The target is a MoaD/ThiS family protein from unclassified Oceanispirochaeta.

Target sequence: MKALVEFVGYFALKTGKRSFTATLENREATVLDFLKQVEQAFVHSNLIVTEGVSLRSGVLIFHRKINGGTERIFDMNTILEEVNGHIIISTLMGGG

Starting minibinder: MSEERREELRRKFLEAERRMAEVIASHEGKHPSLVREYAAYRLSGLSETYRLLYESDFDEEEREEDLEAMVELIDRLEEATEEFLERVRRQ

Predicted complex (target, then binder):
């Protein structure tokens, strides 16, 4: 399946991109699984996933709905297919 | 959660954003690098995140956490403005 993350705020600045797309082979891949891929591809400094197993404090994840609206995702074990593989990431933490 | 509380937070955020933009602009001539630093990732990033939170659909179970996040963003914007001014004074 294909997944898309939009980078907002600090993450857009850090990555130099507005978005990133990946293909996930597992149809039951979670939001957390995708975020690990994103971090490996662009960040390498645990800004998204602390110690490779959990979401870093202050990181906010949203679902971009087909109608263009958004809603928060609180459970990182959410199946990506259930949110159309389209998420947004931001943070409450300033990057210094 | 009342609509009044959400509108109060929106008003507070817009005021903090306006203040920081004004403070930064008044120092561009003497402190362009510092102004660029604070405009590029503190003001713009916090504003964009706030708009996501404010515009996102809520359900009642999740509203308190989102309001707390909005309060935190307002606090961080105000703290960034004070930090900017402190660094200006040290130069």
């Amino acid at each position: 399946m294909k997944a898309l993350v939009e980078f907002v705020g600090y993450f857009a600045l850090k990555t130099g991109k507005r978005s990133f797309t990946a293909t996930l082979e597992n149809r039951e891949a979670t939001v957390l699984d995708f975020l690990k891929q994103v971090e490996q591809a662009f960040v390498h400094s645990n800004l998204i996933v602390t110690e490779g197993v959990s979401l870093r404090s202050g990181v906010l994840i949203f679902h971009r709905k087909i109608n263009g609206g958004t809603e928060r995702i609180f459970d990182m074990n959410t199946i990506l297919e259930e949110v159309n593989g389209h998420i947004i990431i931001s943070t409450l933490m300033g990057g210094g | 959660m009342s609509e009044e509380r959400r509108e109060e937070l929106r008003r507070k955020f817009l005021e903090a954003e306006r203040r920081m933009a004004e403070v930064i602009a008044s120092h561009e001539g003497k402190h362009p690098s510092l102004v660029r630093e604070y405009a590029a990732y503190r003001l713009s990033g916090l504003s964009e995140t706030y708009r996501l939170l404010y515009e996102s659909d809520f359900d009642e179970e999740e509203r308190e956490e989102d309001l707390e996040a909005m309060v935190e963003l307002i606090d961080r914007l105000e703290e960034a403005t004070e930090e900017f001014l402190e660094r200006v004074r040290r130069q």

All structures and binding outcomes here are computed, and experiments might tell a different story.

The first design makes three substitutions in the binder's second helix: Arg42Lys, Leu52Tyr and Leu53Phe. Arg42 has no steady partner, while Leu52 rests against the target's Val8, Phe62, Thr70 and Ile88, and Leu53 against its Leu60 and Phe62. The result is a far poorer predicted binder, with no reliable placement on the target. Two aromatic rings may be too bulky for this hydrophobic patch. The starting sequence remains the reference, the best design so far.

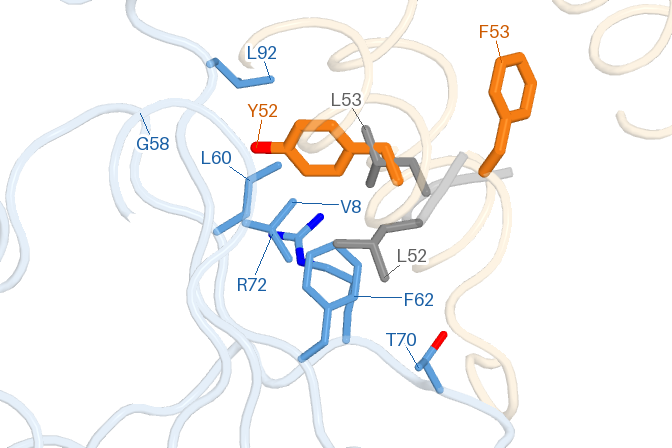
Leu52Tyr and Leu53Phe, laid onto the earlier pose near target Val8, Leu60 and Phe62, with old side chains gray, new ones orange and target residues blue. Throughout, dashed lines are the polar contacts of just the one model drawn; the text follows the consensus of the predictions, so the two can differ.

Next come Tyr41Phe and Glu65Ala. The binder's Tyr41 grazes the target's Leu13 and Gly95, and Glu65, in the third helix, lies against the target's Phe74. The pair is predicted to diminish binding. Phe41 only brushes Leu13 and Ala65 hardly reaches Phe74, so lost contact area may be the cost.

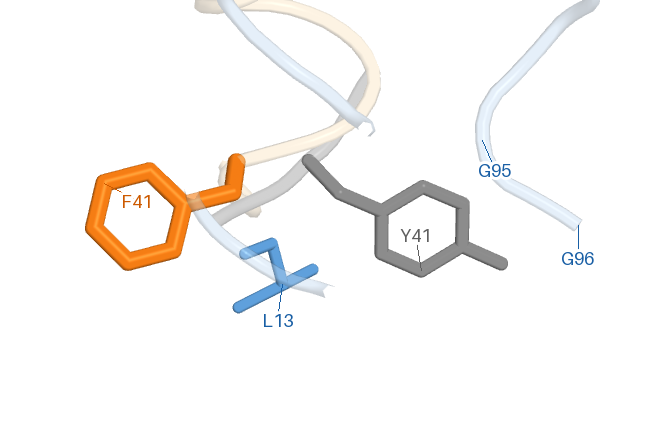
Tyr41Phe beside target Leu13, Gly95 and Gly96.

Arg42Tyr is paired with Asp57Tyr, which replaces a loop residue that forms a salt bridge with target Lys65 and a backbone hydrogen bond with target Thr70. This design is inferior by the score. Tyr42 reaches the target's Gly94 and hydrogen-bonds to its Gly95 backbone, but Tyr57 finds no lasting partner, and three other binder residues lose contacts. The losses probably outweigh the gains.

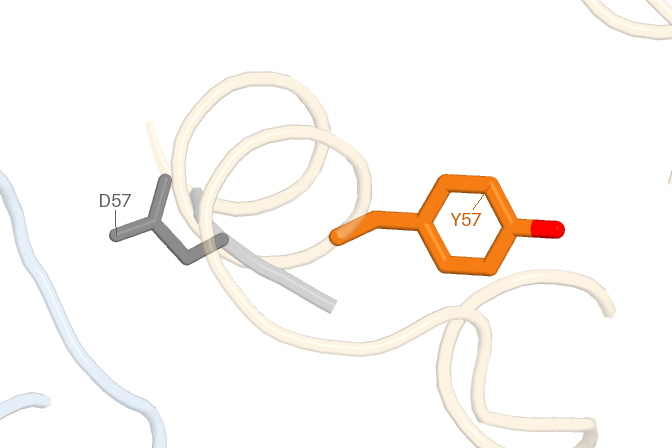
Asp57Tyr, with the old binder laid onto the new pose and no target residue near enough to draw.

Another design combines Glu37Val, Leu53Met and Leu73Tyr. Glu37 makes no regular contact, Leu53 sits on the hydrophobic patch, and Leu73 touches Leu92 in the target's C-terminal tail. Predicted binding falls sharply, and no dependable pose emerges. Changing two interface leucines at once may spoil the fit, though neither can be singled out.

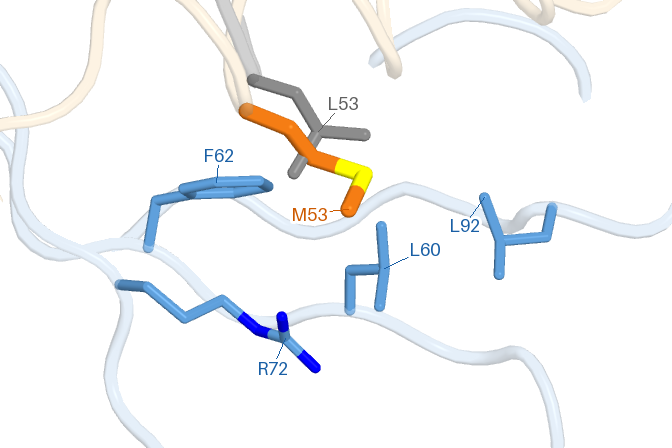
Leu53Met among target Leu60, Phe62, Arg72 and Leu92.

Leu53Ile, Ser56His and Glu65Trp follow. Leu53 and Glu65 cover the target's Phe62 and Phe74 respectively, and the loop residue Ser56 touches target Phe62 and hydrogen-bonds to target Thr70. The design is far inferior by the score, and its position on the target is uncertain. Altered branching at 53 or crowding by the two new rings could be responsible.

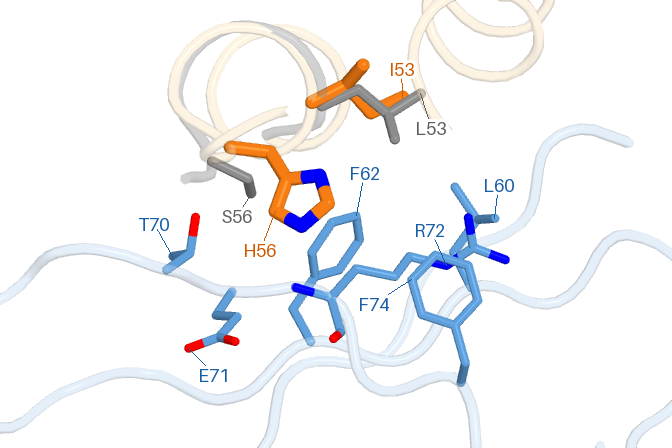
Ser56His and Leu53Ile near target Leu60, Phe62 and Thr70.

Leu53Glu changes the same leucine, this time with Glu55Gln, at a position that just skims target Thr70. Together they are predicted to diminish binding greatly, again leaving no trustworthy pose. Burying a carboxylate against the target's Leu60 and Phe62 would be costly, although uncharged replacements have fared badly in their designs too.

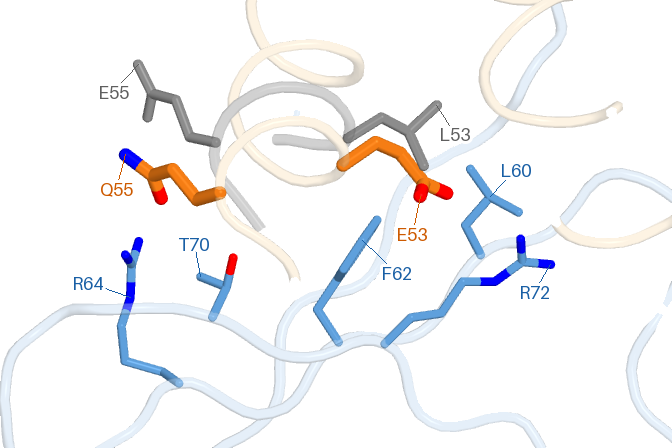
Leu53Glu and Glu55Gln near target Leu60, Phe62, Arg64 and Thr70.

The next substitutions are Leu46Phe, Leu52Met and Val71Ala. Of the old residues, only Leu52 steadily touches the target, at Val8, Phe62, Thr70 and Ile88. This is a far better predicted binder, and it becomes the reference.

The pose shifts. Met52 keeps all those partners except Val8, Phe46 meets target Gly95, and Ala71 stays clear of the interface. The binder's Tyr41 now reaches target Ala12, and Arg42 lies on target Gly94 and hydrogen-bonds to its backbone, while the binder's loop gives up two hydrogen bonds to Thr70. Flexible methionine may let the helix settle differently as phenylalanine covers the glycine-rich tail, but the credit belongs to the set.

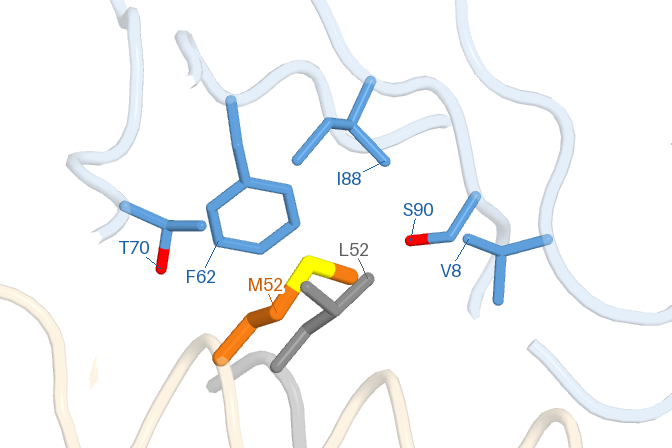
Leu52Met among target Val8, Phe62, Thr70, Ile88 and Ser90.

On this new reference come Arg42Ala, Arg63His and Glu65His. Arg42 holds target Gly94, and Arg63 and Glu65 both touch target Phe74. By the score, the design is much inferior. His65 still meets Phe74, but Ala42 and His63 lose touch with the target. The long arginines probably supply reach that their replacements lack.

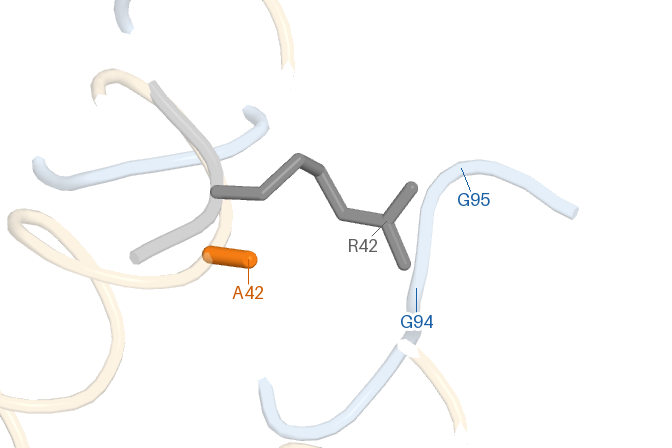
Arg42Ala beside target Gly94 and Gly95.

Asp66Asn and Arg76Asn both alter the third helix. Asp66 forms a salt bridge with target Arg72, and Arg76 lies against target Leu92 and Met93. The pair is predicted to boost binding and is carried into the reference. Asn66 hydrogen-bonds to Arg72, Asn76 hydrogen-bonds to the Leu92 backbone, and the binder's Arg42 adds contact with target Gly95. Compact amides may suit these sites by making polar contacts without a charge to desolvate.

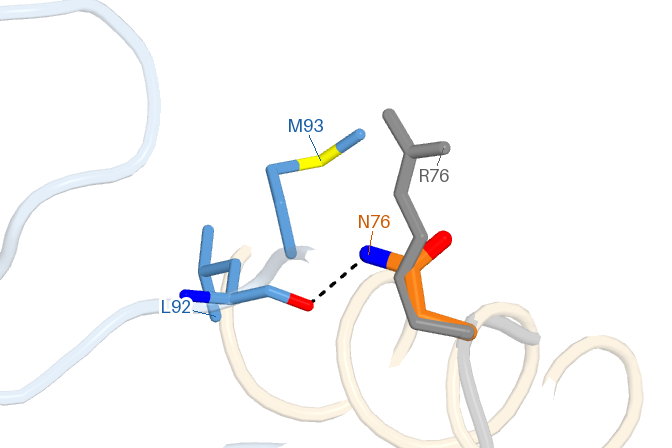
Arg76Asn beside target Leu92 and Met93.

Glu65Asp shortens the side chain on target Phe74, and Asn76Leu replaces the amide bonded to the target's Leu92 backbone. The outcome is a much poorer predicted binder. Asp65 keeps Phe74 and gains a salt bridge to target Arg72, while Leu76 touches Leu92 but cannot hydrogen-bond through its side chain. The binder's Arg42 and Ala69 also lose contacts with the tail, so a looser hold there may outweigh the new charge pair.

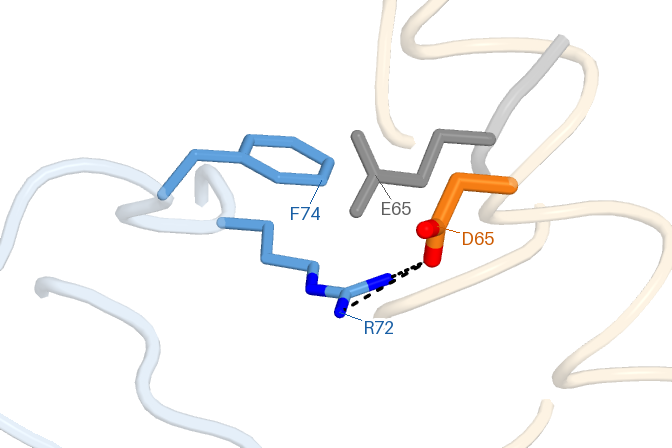
Glu65Asp with target Arg72 and Phe74.

Tyr41Asp, Thr49Glu and Glu62His span two helices. Tyr41 covers the target's Ala12 and Leu13, Thr49 hydrogen-bonds to its Ser90, and Glu62 leans on its Phe74. These substitutions are predicted to diminish binding substantially. His62 retains Phe74, but Asp41 loses Ala12, Glu49 loses the hydrogen bond, and the binder's Arg42 and Phe46 lose packing against the tail. The two new carboxylates likely fit poorly where uncharged side chains sat.

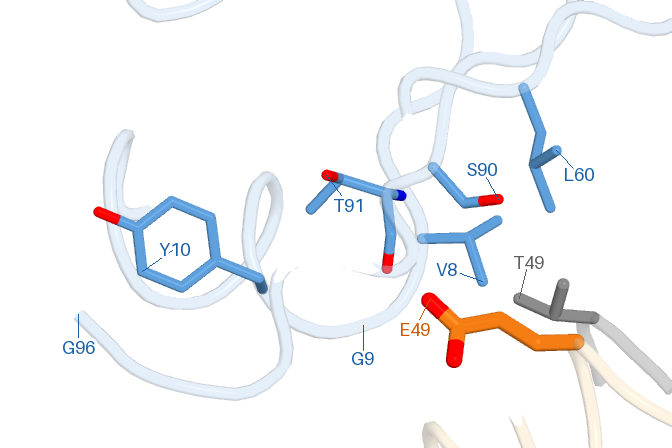
Thr49Glu near target Val8, Leu60, Ser90 and Thr91.

The following design carries Phe46Trp, Leu53Met and Glu72Gly. The old residues touch the target at Gly95, at Leu60 and Phe62, and at Leu92, respectively. It comes out far inferior by the score. Met53 keeps both partners, Trp46 moves to Gly94, and Gly72 no longer reaches the target. Glycine may also weaken the helix, and matching contacts do not prove that methionine fits as well as leucine.

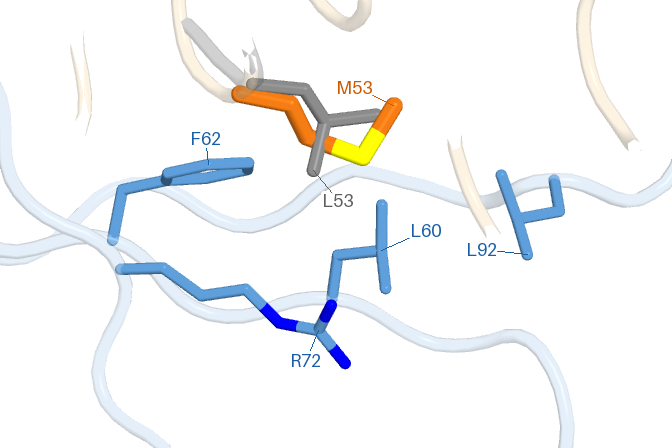
Leu53Met with target Leu60, Phe62, Arg72 and Leu92.

Asn66His and Ala69Gly change residues that hydrogen-bond to target Arg72 and touch target Leu92, respectively. The design is a poorer predicted binder. His66 preserves the bond and adds packing on Arg72, but Gly69 scarcely meets Leu92, and the binder's Arg42 lets go of target Gly94. Alanine's methyl group may matter both for contact and for helix stability.

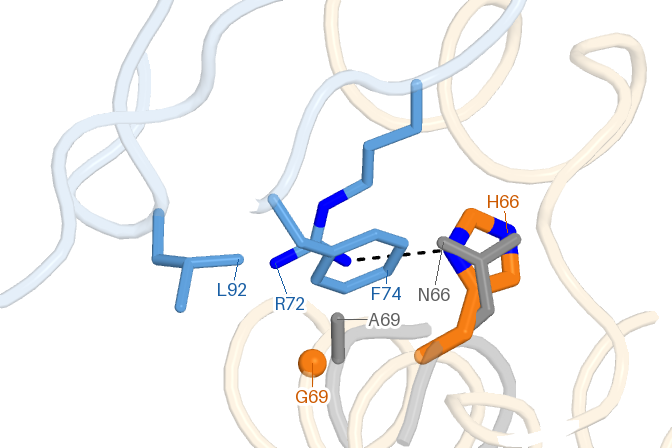
Asn66His and Ala69Gly near target Arg72, Phe74 and Leu92.

Thr49Leu replaces the hydrogen-bond partner of target Ser90, while Met52Gln replaces the residue nestled against target Phe62, Thr70 and Ile88. Binding is predicted to diminish steeply, and the complex has no convincing arrangement. Both substitutions plausibly mismatch their surroundings, removing a hydroxyl beside a serine and putting an amide on a largely hydrophobic surface.

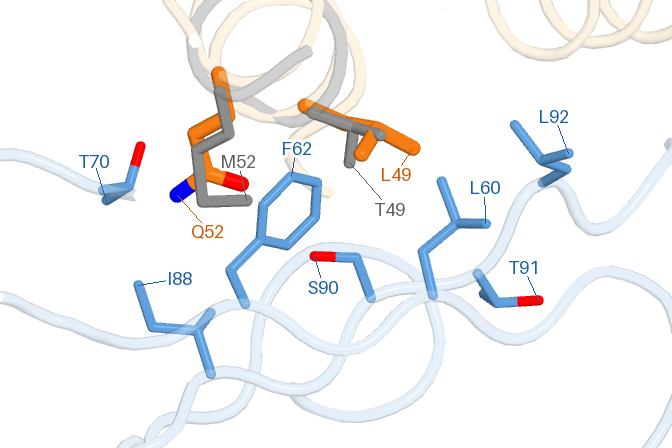
Met52Gln and Thr49Leu near target Phe62, Ile88 and Ser90.

Next are Phe58Lys and Glu65Val. Phe58, in the binder's loop, lies against the target's Glu71, Arg72 and Phe74, and Glu65 also touches Phe74. This design is superior by the score and takes over as the reference. Lys58 lies along Glu71 and forms a salt bridge with it, Val65 keeps Phe74, and the binder's Ser56 gains contact with Arg72. A positive charge beside an acid and a nonpolar group beside a ring both make chemical sense, though their contributions cannot be separated.

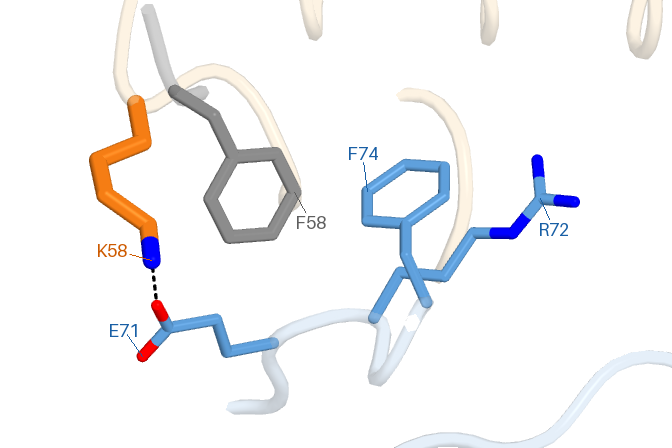
Phe58Lys with target Glu71, Arg72 and Phe74.

Glu7Gln, in the first helix, and Val35Ile, in the second, change residues with no consistent target contact. Predicted binding is essentially unchanged, and the reference stays. Neither new side chain engages the target, as might be expected of conservative substitutions away from the interface.

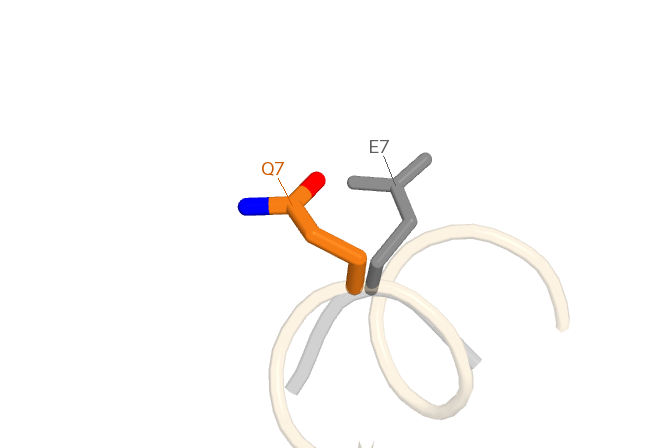
Glu7Gln, with no target residue close enough to show.

Tyr41Phe, Gly45Ala and Val65Ala are tested together. Tyr41 covers the target's Ala12 and Leu13, Gly45 lightly brushes its Val8, Gly9 and Gly95, and Val65 rests on its Phe74. The combination is inferior by the score. Phe41 trades Ala12 for Gly9 and Gly95, Ala45 meets Gly94, and Ala65 still touches Phe74. The contacts give no clear explanation, though the earlier design with both Phe41 and Ala65 also fell behind.

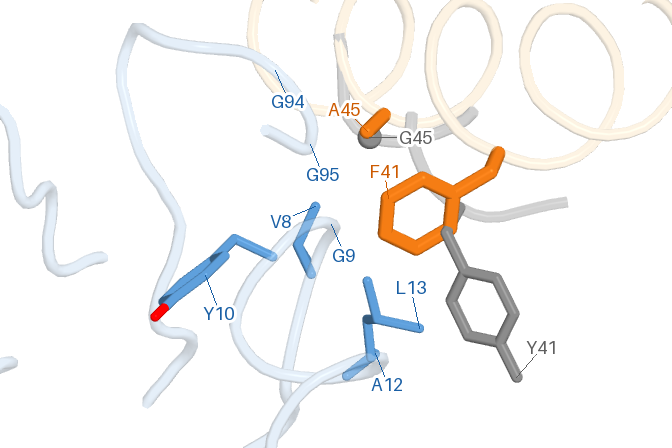
Tyr41Phe and Gly45Ala near target Gly9, Ala12, Leu13, Gly94 and Gly95.

The best design overall is therefore the one that introduced Phe58Lys and Glu65Val, and it also carries Leu46Phe, Leu52Met, Val71Ala, Asp66Asn and Arg76Asn. It is a far better predicted binder than the start, with a confidently modelled interface.

Final sequence: MSEERREELRRKFLEAERRMAEVIASHEGKHPSLVREYAAYRLSGFSETYRMLYESDKDEEEREVNLEAMAELIDNLEEATEEFLERVRRQ

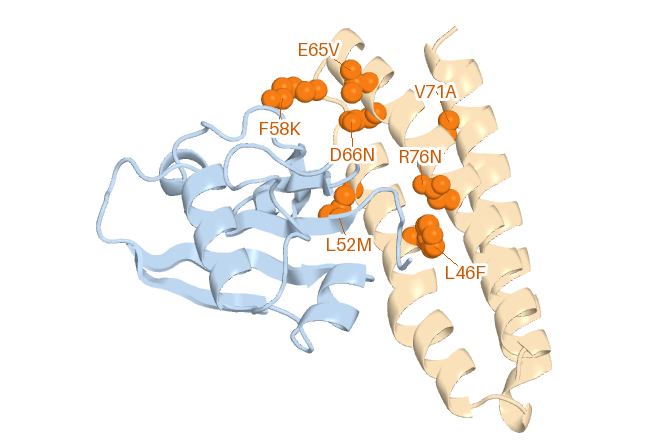
The final complex, with the target pale blue, the binder pale orange and side chains that differ from the start as orange spheres.

For this target, the predictions favor nonpolar, nonaromatic side chains on the strand surface formed by its Leu60, Phe62, Thr70 and Ile88. The binder's Met52 and Leu53 fill this role, with Thr49 beside target Ser90. Every design that replaces Leu53 is a far poorer predicted binder, though each carries other substitutions too.

Around that core, the predictions favor Tyr41 over the target's Ala12 and Leu13, Lys58 opposite its Glu71, Val65 on its Phe74, and Asn66 bonded to its Arg72. The binder's Ala69, Glu72 and Leu73 surround target Leu92, while Asn76 bonds to that residue's backbone. Arg42 and Phe46 also appear worth keeping, although their contacts with the target's tail vary and are not among the final model's steady ones.

The predictions disfavor designs with aromatic or polar replacements at binder positions 52 and 53, acids at 41 and 49, glycines at 69 and 72, or leucine at 76. Because the substitutions come in groups, each of these preferences is an inference from combinations.